User: The target is Glutaredoxin 3: MANVEIYTKETCPYCHRAKALLSSKGVSFQELPIDGNAAKREEMIKRSGRTTVPQIFIDAQHIGGCDDLYALDARGGLDPLLK

The starting antibody Fv, numbered sequentially along each chain: VH: QVQLVQSGAEVKKPGSSVKVSCKASGGSFSTDIFSWVRQAPGQGLEWMGWIVPFFNFANYAQKFQGRVIITADESSNTAYMELNSLKSEDTAVYYCAKHYFDDSSDDDDDSLGGMDIWGQGTMVTVSS VL: DIVLTQTPLSLPVSLGDQASISCRSSQSSLDDYGKILLHWYLQKPGQSPKLLIYKISNRASGVPDRFSGSGSGTDFTLKISRVEAEDLGVYFCSQDYDGEIITFGAGTKLELK

Folding the sequences together gives this model.
């Protein structure tokens, strides 16, 4: 039961694509919207070192964005982290 | 190897609606991102919106907000675009397209790679 | 909204010429949250658009290396080192602001003199 967190914006298709992958694996995640929330955006930047959404954390480990999540999955590394 | 096959041409009267289908074969339909783009005769390209089928969640260009409905049916791997209250200015070829994703973990974070797979287009003619 | 300005709108060439097409975005950055991601498409008569260049400078699969893209900020360029007959058609630049807005330039018609 991994703790999955994802920083998002509603109009970002990558955010939806990342959530679709996690949901397709039956994983619950905590969504952290940054829409209109400068403090939450600063939190994301400080935690990830990145300024763009999405940013995904699994058990507080920074995975990266949508492309990083899909690349991790393609090489078989995502499922073990989600257990 | 993704292919997108669209429904056939339509002739419509002003004030009616049209629903164009786009059937995907290959790929991971539910987790891909699909856009609808139109092109009036002799004109350029105009983006209408995108959809992520898994959530049936669509985002629309402001110009089309309130007139366009983009949906997906995962069981048939088909996306749909419905345009309501048709006007003669809506005469165009309507394309569906799948966005490219670069799955490498390089420094190009969370960027659309453009629309790499396009349907053949569906001509919609609005005339009385 | 965001405007992509392509120049020229028509580009007459002879086969073998070098061609250069410019695309300028009306915005240098949406805000600190977004990037300008610029793509190039070619549409030949009677065909769907085809992706040529994505993310400013990356050639799509099967695109010959005579096509190159460059640029930064608001100014972007597509170059064709030696124009061939199959390169004729309309070129569109397109931009994506973090997936929120997708826009197209008006197109540049590459045609024989």

Reply: All structures and effects on binding here are computed predictions, not measurements.

User: Heavy F57 in CDR-H2 rests against target H16, while heavy S104 in CDR-H3 has no stable contact. What is your best estimate for heavy F57->P + S104->N: does it strengthen, weaken or preserve binding?

Reply: Weakens, by this estimate. No reliable bound arrangement emerges. Proline removes an aromatic face and may distort the loop, though either substitution could be responsible. The starting design remains the parent, the best so far.

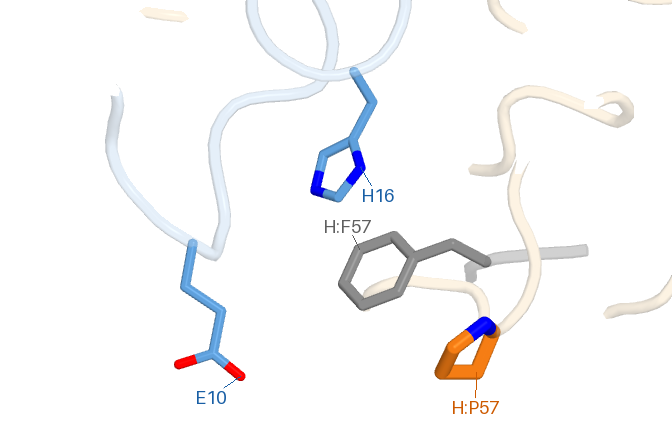
Heavy F57->P near target E10 and H16, with the old side chain gray, the new one orange and target residues blue. These views use one predicted model apiece and draw its polar contacts as dashes; a bond that most other predictions lack is treated as absent in the text.

User: Heavy F55 lies against target K19 and A20, and heavy N59 against T11. Does heavy F55->V + N59->E compromise binding relative to the parent?

Reply: Yes, it is predicted to. The antibody has no clear placement. Valine may be too short to cover that stretch of target helix, but the added charge could also matter.

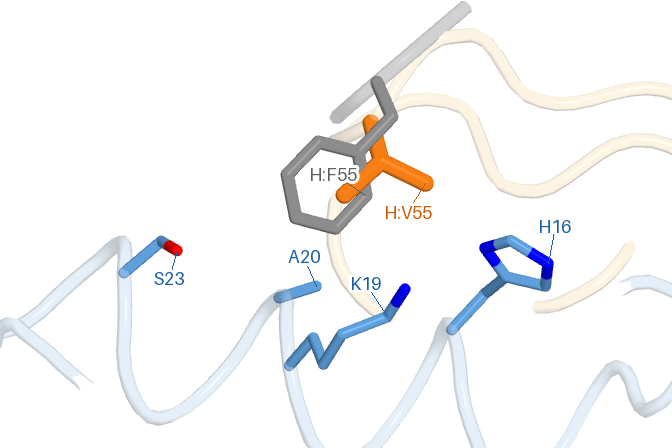
Heavy F55->V, overlaid on the parent's pose, with target H16, K19, A20 and S23.

User: Heavy W50 covers target T11, C12, P13 and H16, and light D96 in CDR-L3 grazes Y14. Would heavy W50->H + light D96->W hurt how the antibody sticks?

Reply: Yes, it's predicted to hurt, and the binding mode becomes uncertain. Histidine probably cannot replace tryptophan's broad nonpolar surface, and the new light-chain tryptophan may crowd its neighbors.

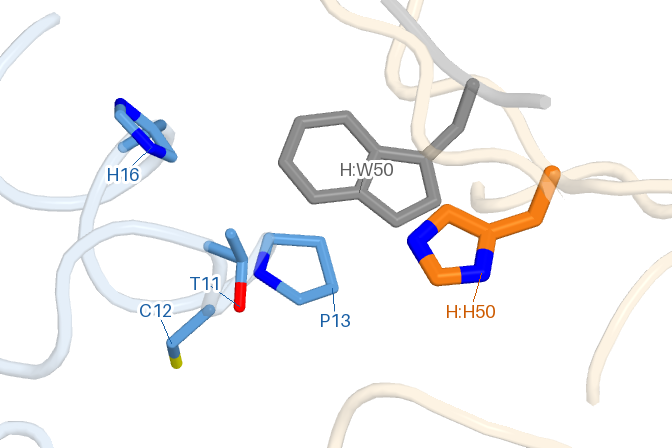
Heavy W50->H beside target T11, C12, P13 and H16.

User: Heavy T31 in CDR-H1 touches target A20, and its backbone hydrogen-bonds to R17. Heavy D110 sits against Y14, P54 and G65 and bonds to the backbone of C66 and D67. What is your estimate for heavy T31->I + D110->S?

Reply: Weaker binding, by this estimate, with no dependable pose. Backbone NH groups at a helix's start suit a carboxylate, so losing aspartate is a plausible cause, though it isn't isolated.

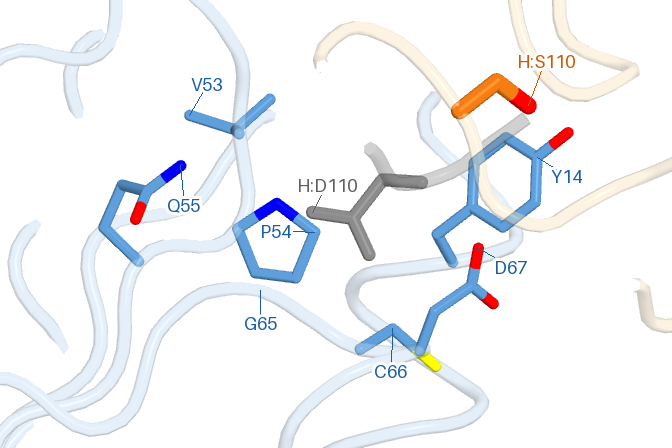
Heavy D110->S, overlaid on the parent's pose, with target Y14, P54, G65, C66 and D67.

User: Heavy D102 only brushes target D67, and heavy S105 has no lasting partner. Does heavy D102->S + S105->A compromise binding?

Reply: No, it is predicted to match the parent, which stays. Serine still brushes D67, alanine skims D68, A71 and R75, and light Y33 gains contact with target I34. Both substitutions seem too peripheral to matter much.

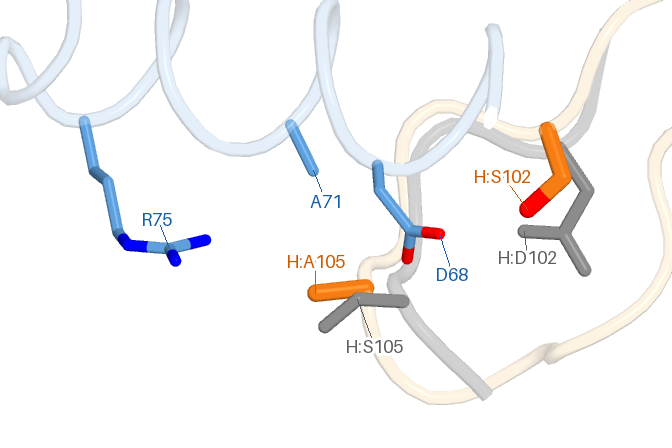
Heavy D102->S + S105->A, with target D68, A71 and R75.

User: Light D96 grazes target Y14, and light D98 skims K9, C12, P13 and V53. Would light D96->I + D98->Q hurt?

Reply: No, likely no real effect on predicted binding. Neither new residue holds a contact. Light Y33 reaches target T52, while heavy W50 loses H16. These aspartates appear to contribute little here, and the parent stays.

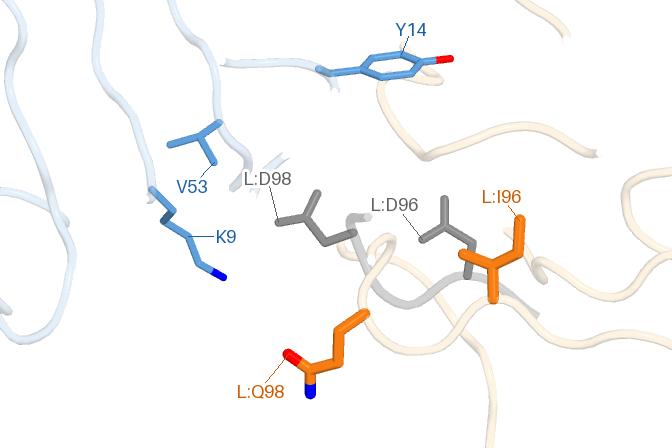
Light D96->I + D98->Q, with target K9, Y14 and V53.

User: Heavy F57 leans on target H16, and light D96 is at the edge of Y14. Does heavy F57->L + light D96->L strengthen, weaken or preserve binding?

Reply: Weakens, by this estimate. The complex cannot be placed with confidence, so no contacts show which leucine is the problem.

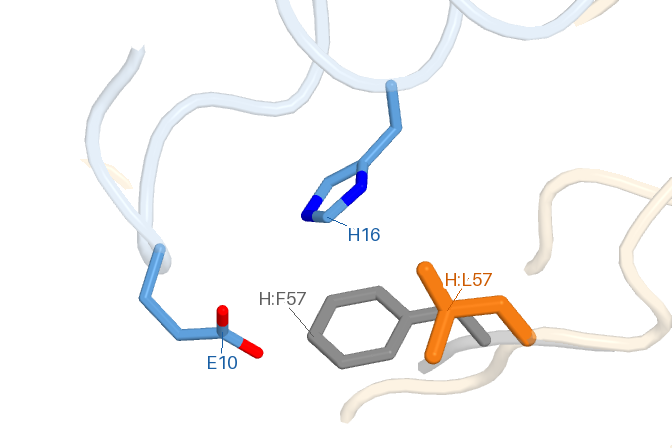
Heavy F57->L near target E10 and H16.

User: Now that same substitution facing target H16 is paired with one at heavy S104, which lacks a regular contact. Does heavy F57->L + S104->Y compromise binding?

Reply: No, the prediction matches the parent, which is retained. Leucine keeps the H16 contact, and tyrosine finds no partner. Heavy 57 apparently needn't be aromatic. That casts suspicion on light D96->L or the previous pairing, though the tolerance of isoleucine there remains unexplained.

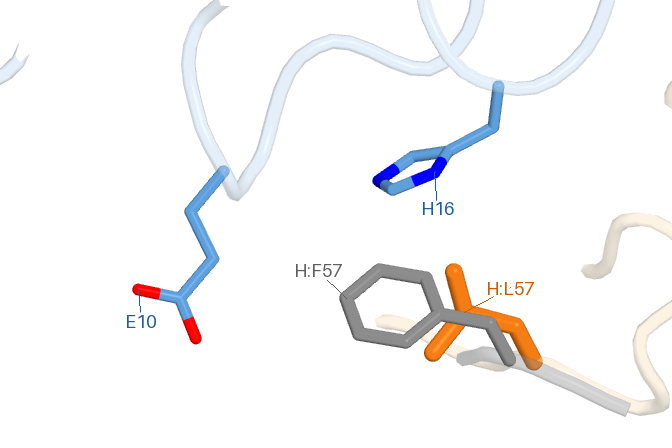
Heavy F57->L shown with target E10 and H16.

User: In CDR-H3, heavy F101 contacts target Y14 and R17. Heavy L112 lies on Y14 and bonds to it through its own backbone. Would heavy F101->H + L112->S hurt?

Reply: No, it should help, and the predicted gain is large. Histidine hydrogen-bonds to R17, and serine stays against Y14. In CDR-L1, light D31 gains a salt bridge to target R41, while light Y33 bonds to E42 and touches I45. Smaller polar residues may suit this partly polar surface and let the Fv settle differently, though credit can't be divided. This becomes the parent.

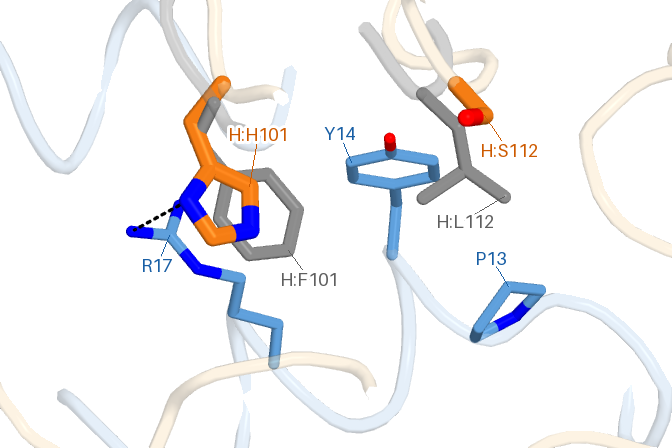
Heavy F101->H + L112->S, with target P13, Y14 and R17.

User: Heavy F55 now covers target H16, K19 and A20, and heavy S105 grazes D68. What is your estimate for heavy F55->Y + S105->L?

Reply: Much weaker binding, by this estimate. Tyrosine keeps those contacts and bonds to K19's backbone, and leucine meets A71. However, the light chain loses R41, E42 and I45. The local additions may shift the Fv at the expense of those distant contacts.

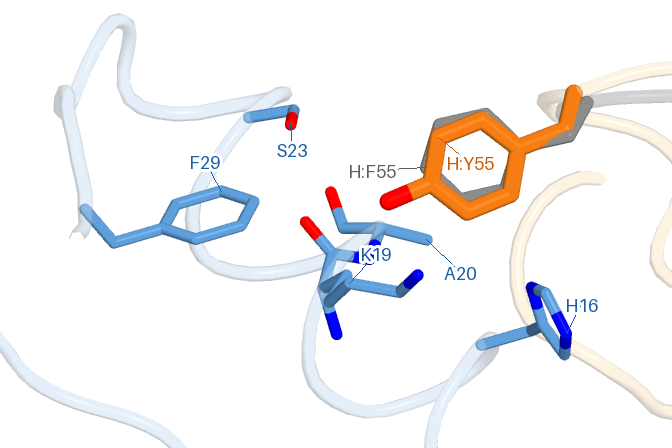
Heavy F55->Y among target H16, K19, A20, S23 and F29.

User: Heavy F55 has those same partners, and heavy G113 just brushes target Y14. Does heavy F55->M + G113->N compromise binding?

Reply: Yes, severely in the prediction. Methionine makes no lasting contact, and asparagine only skims D67. Heavy D32 gains a salt bridge to target R17, but heavy F54 loses S24, heavy F57 loses E10 and light D31 loses R41. A flexible side chain may cover the helix poorly, and replacing glycine may strain CDR-H3.

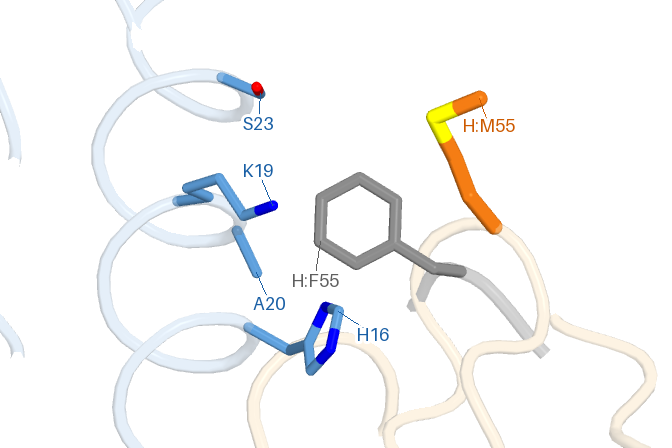
Heavy F55->M near target H16, K19, A20 and S23.

User: Heavy V52 sits against target H16, and heavy N59 now only grazes T11. Would heavy V52->P + N59->R hurt?

Reply: Yes, it's predicted to hurt badly, leaving no trustworthy pose. Proline could reshape CDR-H2, or arginine could be too bulky beside T11.

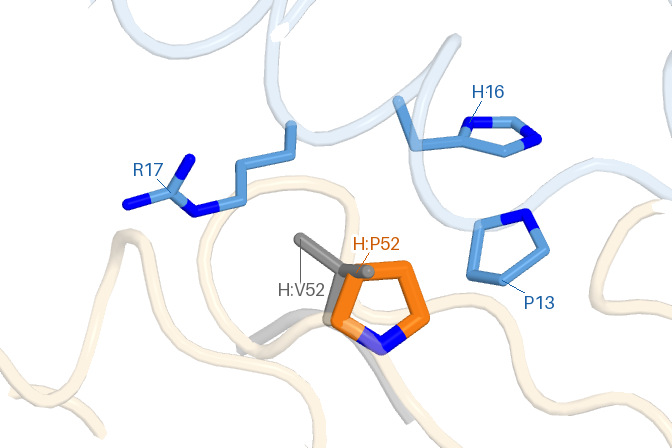
Heavy V52->P, overlaid on the parent's pose, with target P13, H16 and R17.

User: Heavy F54 rests on target A20, S23 and S24, and heavy S111 lightly touches Y14. Does heavy F54->Y + S111->D strengthen, weaken or preserve binding?

Reply: Strengthens, by this estimate, making this the new parent. Tyrosine keeps the same partners, and light D98 gains target T52. Aspartate lies against Y14 and hydrogen-bonds to the backbone of C66 and D67, as heavy D110 does in the starting design. Those bonds plausibly outweigh repulsion from D67's side chain, although tyrosine may also contribute.

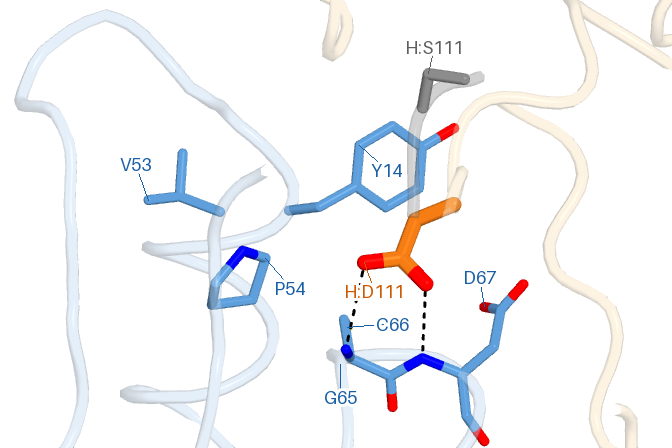
Heavy S111->D with target Y14, V53, P54, G65, C66 and D67.

User: Light D31 forms a salt bridge with target R41, and light D98 touches T52. Does light D31->N + D98->N compromise binding?

Reply: No, it is predicted to match the parent, which stays. Light N98 bonds to the backbone of target V53, but light N31 has no partner and light Y33 loses R41, E42 and I45. The gain and losses may cancel.

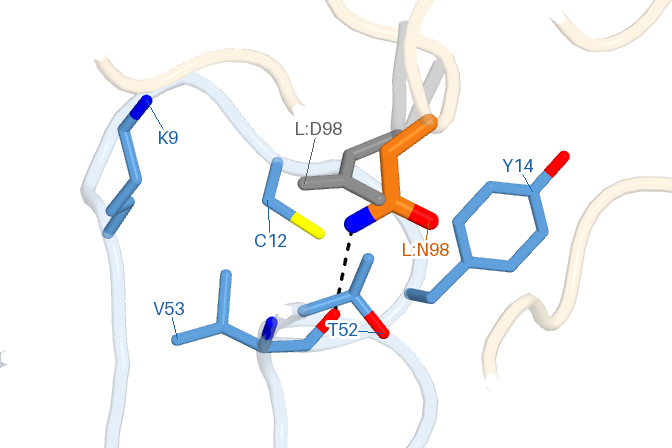
Light D98->N with target K9, C12, Y14, T52 and V53.

User: Heavy D102 brushes target D67, and heavy D103 skims R17, Y70 and A71. Would heavy D102->S + D103->Y hurt?

Reply: No, likely no real effect on predicted binding. Serine still brushes D67, and tyrosine settles on Y70 and A74. Heavy D32 pairs with target R17, while heavy D109 loses its backbone bond to T52. This looks like an even trade, and the parent stays.

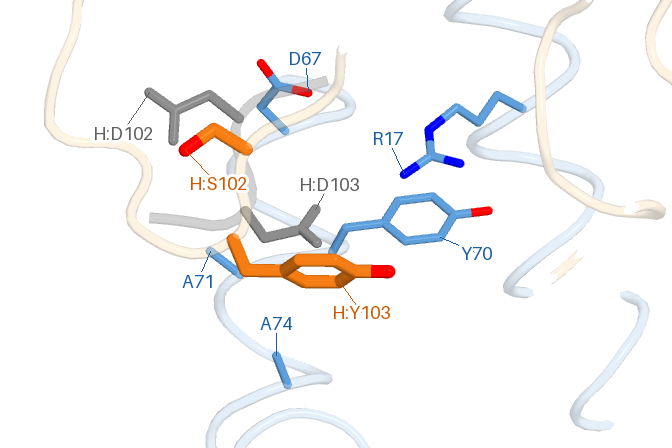
Heavy D102->S + D103->Y, with target R17, D67, Y70, A71 and A74.

User: Heavy Y100 grazes target Y14, while heavy D111 touches Y14 and bonds to the C66 and D67 backbone. What is your estimate for heavy Y100->F + D111->A?

Reply: Weaker binding, by this estimate. Phenylalanine still grazes Y14, alanine keeps only a contact with D67, and heavy D109 loses target R50 and T52. The carboxylate's missing hydrogen bonds are the likelier cause.

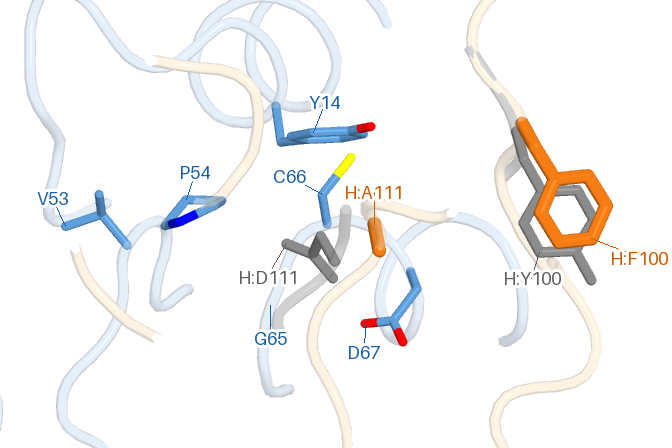
Heavy Y100->F + D111->A, with target Y14, G65, C66 and D67.

User: Heavy D103 skims target R17, Y70 and A71, and heavy D111 holds that same backbone site. Does heavy D103->Y + D111->P compromise binding?

Reply: Yes, it is predicted to. Tyrosine lies on Y70 and A71, but proline keeps only Y14. Heavy D32 pairs with target R17, and light D98 loses T52. Since heavy D103->Y is tolerated in another pairing, losing heavy D111 again looks responsible.

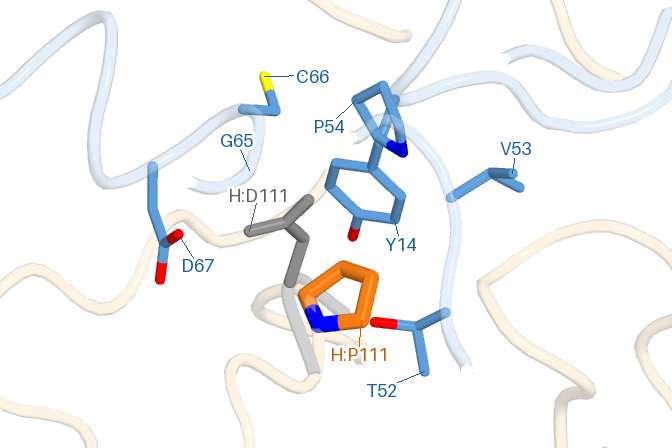
Heavy D111->P with target Y14, P54, G65, C66 and D67.

User: Heavy D102 brushes target D67, and light D98 touches T52. Would heavy D102->S + light D98->N hurt?

Reply: No, it should help, and the predicted improvement makes it the parent. Serine still brushes D67, while asparagine bonds to V53's backbone, perhaps using an amide donor that aspartate lacks. Heavy D32 gains a salt bridge to target R17, though light Y33 loses T51 and its bond to E42. Each substitution also appears in pairs with no clear effect, so the benefit seems to depend on context.

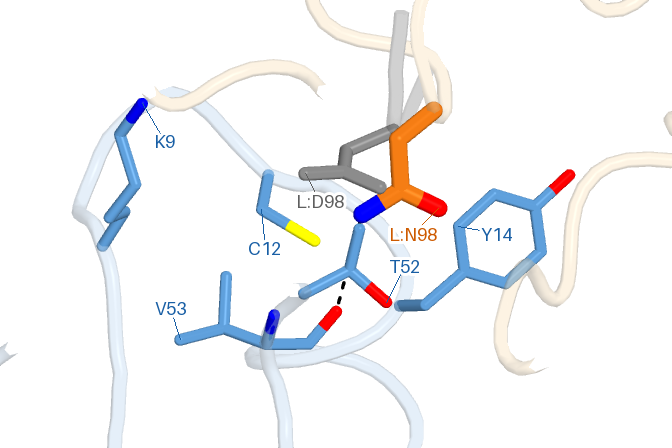
Light D98->N beside target K9, C12, Y14, T52 and V53.

User: Which design is best overall?

Reply: This last one, with a confidently modelled interface and far better predicted binding than the start. It carries heavy F54->Y + F101->H + D102->S + S111->D + L112->S and light D98->N.

Its sequence: VH: QVQLVQSGAEVKKPGSSVKVSCKASGGSFSTDIFSWVRQAPGQGLEWMGWIVPYFNFANYAQKFQGRVIITADESSNTAYMELNSLKSEDTAVYYCAKHYHSDSSDDDDDDSGGMDIWGQGTMVTVSS VL: DIVLTQTPLSLPVSLGDQASISCRSSQSSLDDYGKILLHWYLQKPGQSPKLLIYKISNRASGVPDRFSGSGSGTDFTLKISRVEAEDLGVYFCSQDYNGEIITFGAGTKLELK

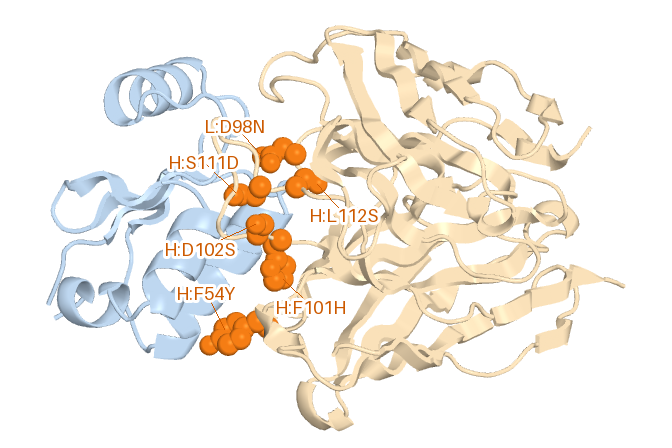
The final complex, with the target pale blue, the antibody pale orange and side chains that differ from the start as orange spheres.

User: What does this target want from a binder?

Reply: The predictions favor nonpolar and aromatic coverage from target T11 to S24: heavy W50 and I33 around P13, V52 and F57 at H16, and Y54 and F55 along the helix. Leucine can serve at heavy 57.

They favor polar partners elsewhere: heavy H101 and D32 for target R17, small heavy S112 for Y14, and a carboxylate, heavy D111, for the C66 and D67 backbone. Light N98 bonds to target V53's backbone, and light E100 engages K9 and T11.

They disfavor designs that put proline at heavy 52 or 57, a charge at heavy 59 or histidine at heavy 50, or that replace heavy F55 or the backbone-binding aspartate. Because the substitutions come in pairs, these single-position preferences are inferences. Extra contacts near target Y70 and A71 bring no predicted gain.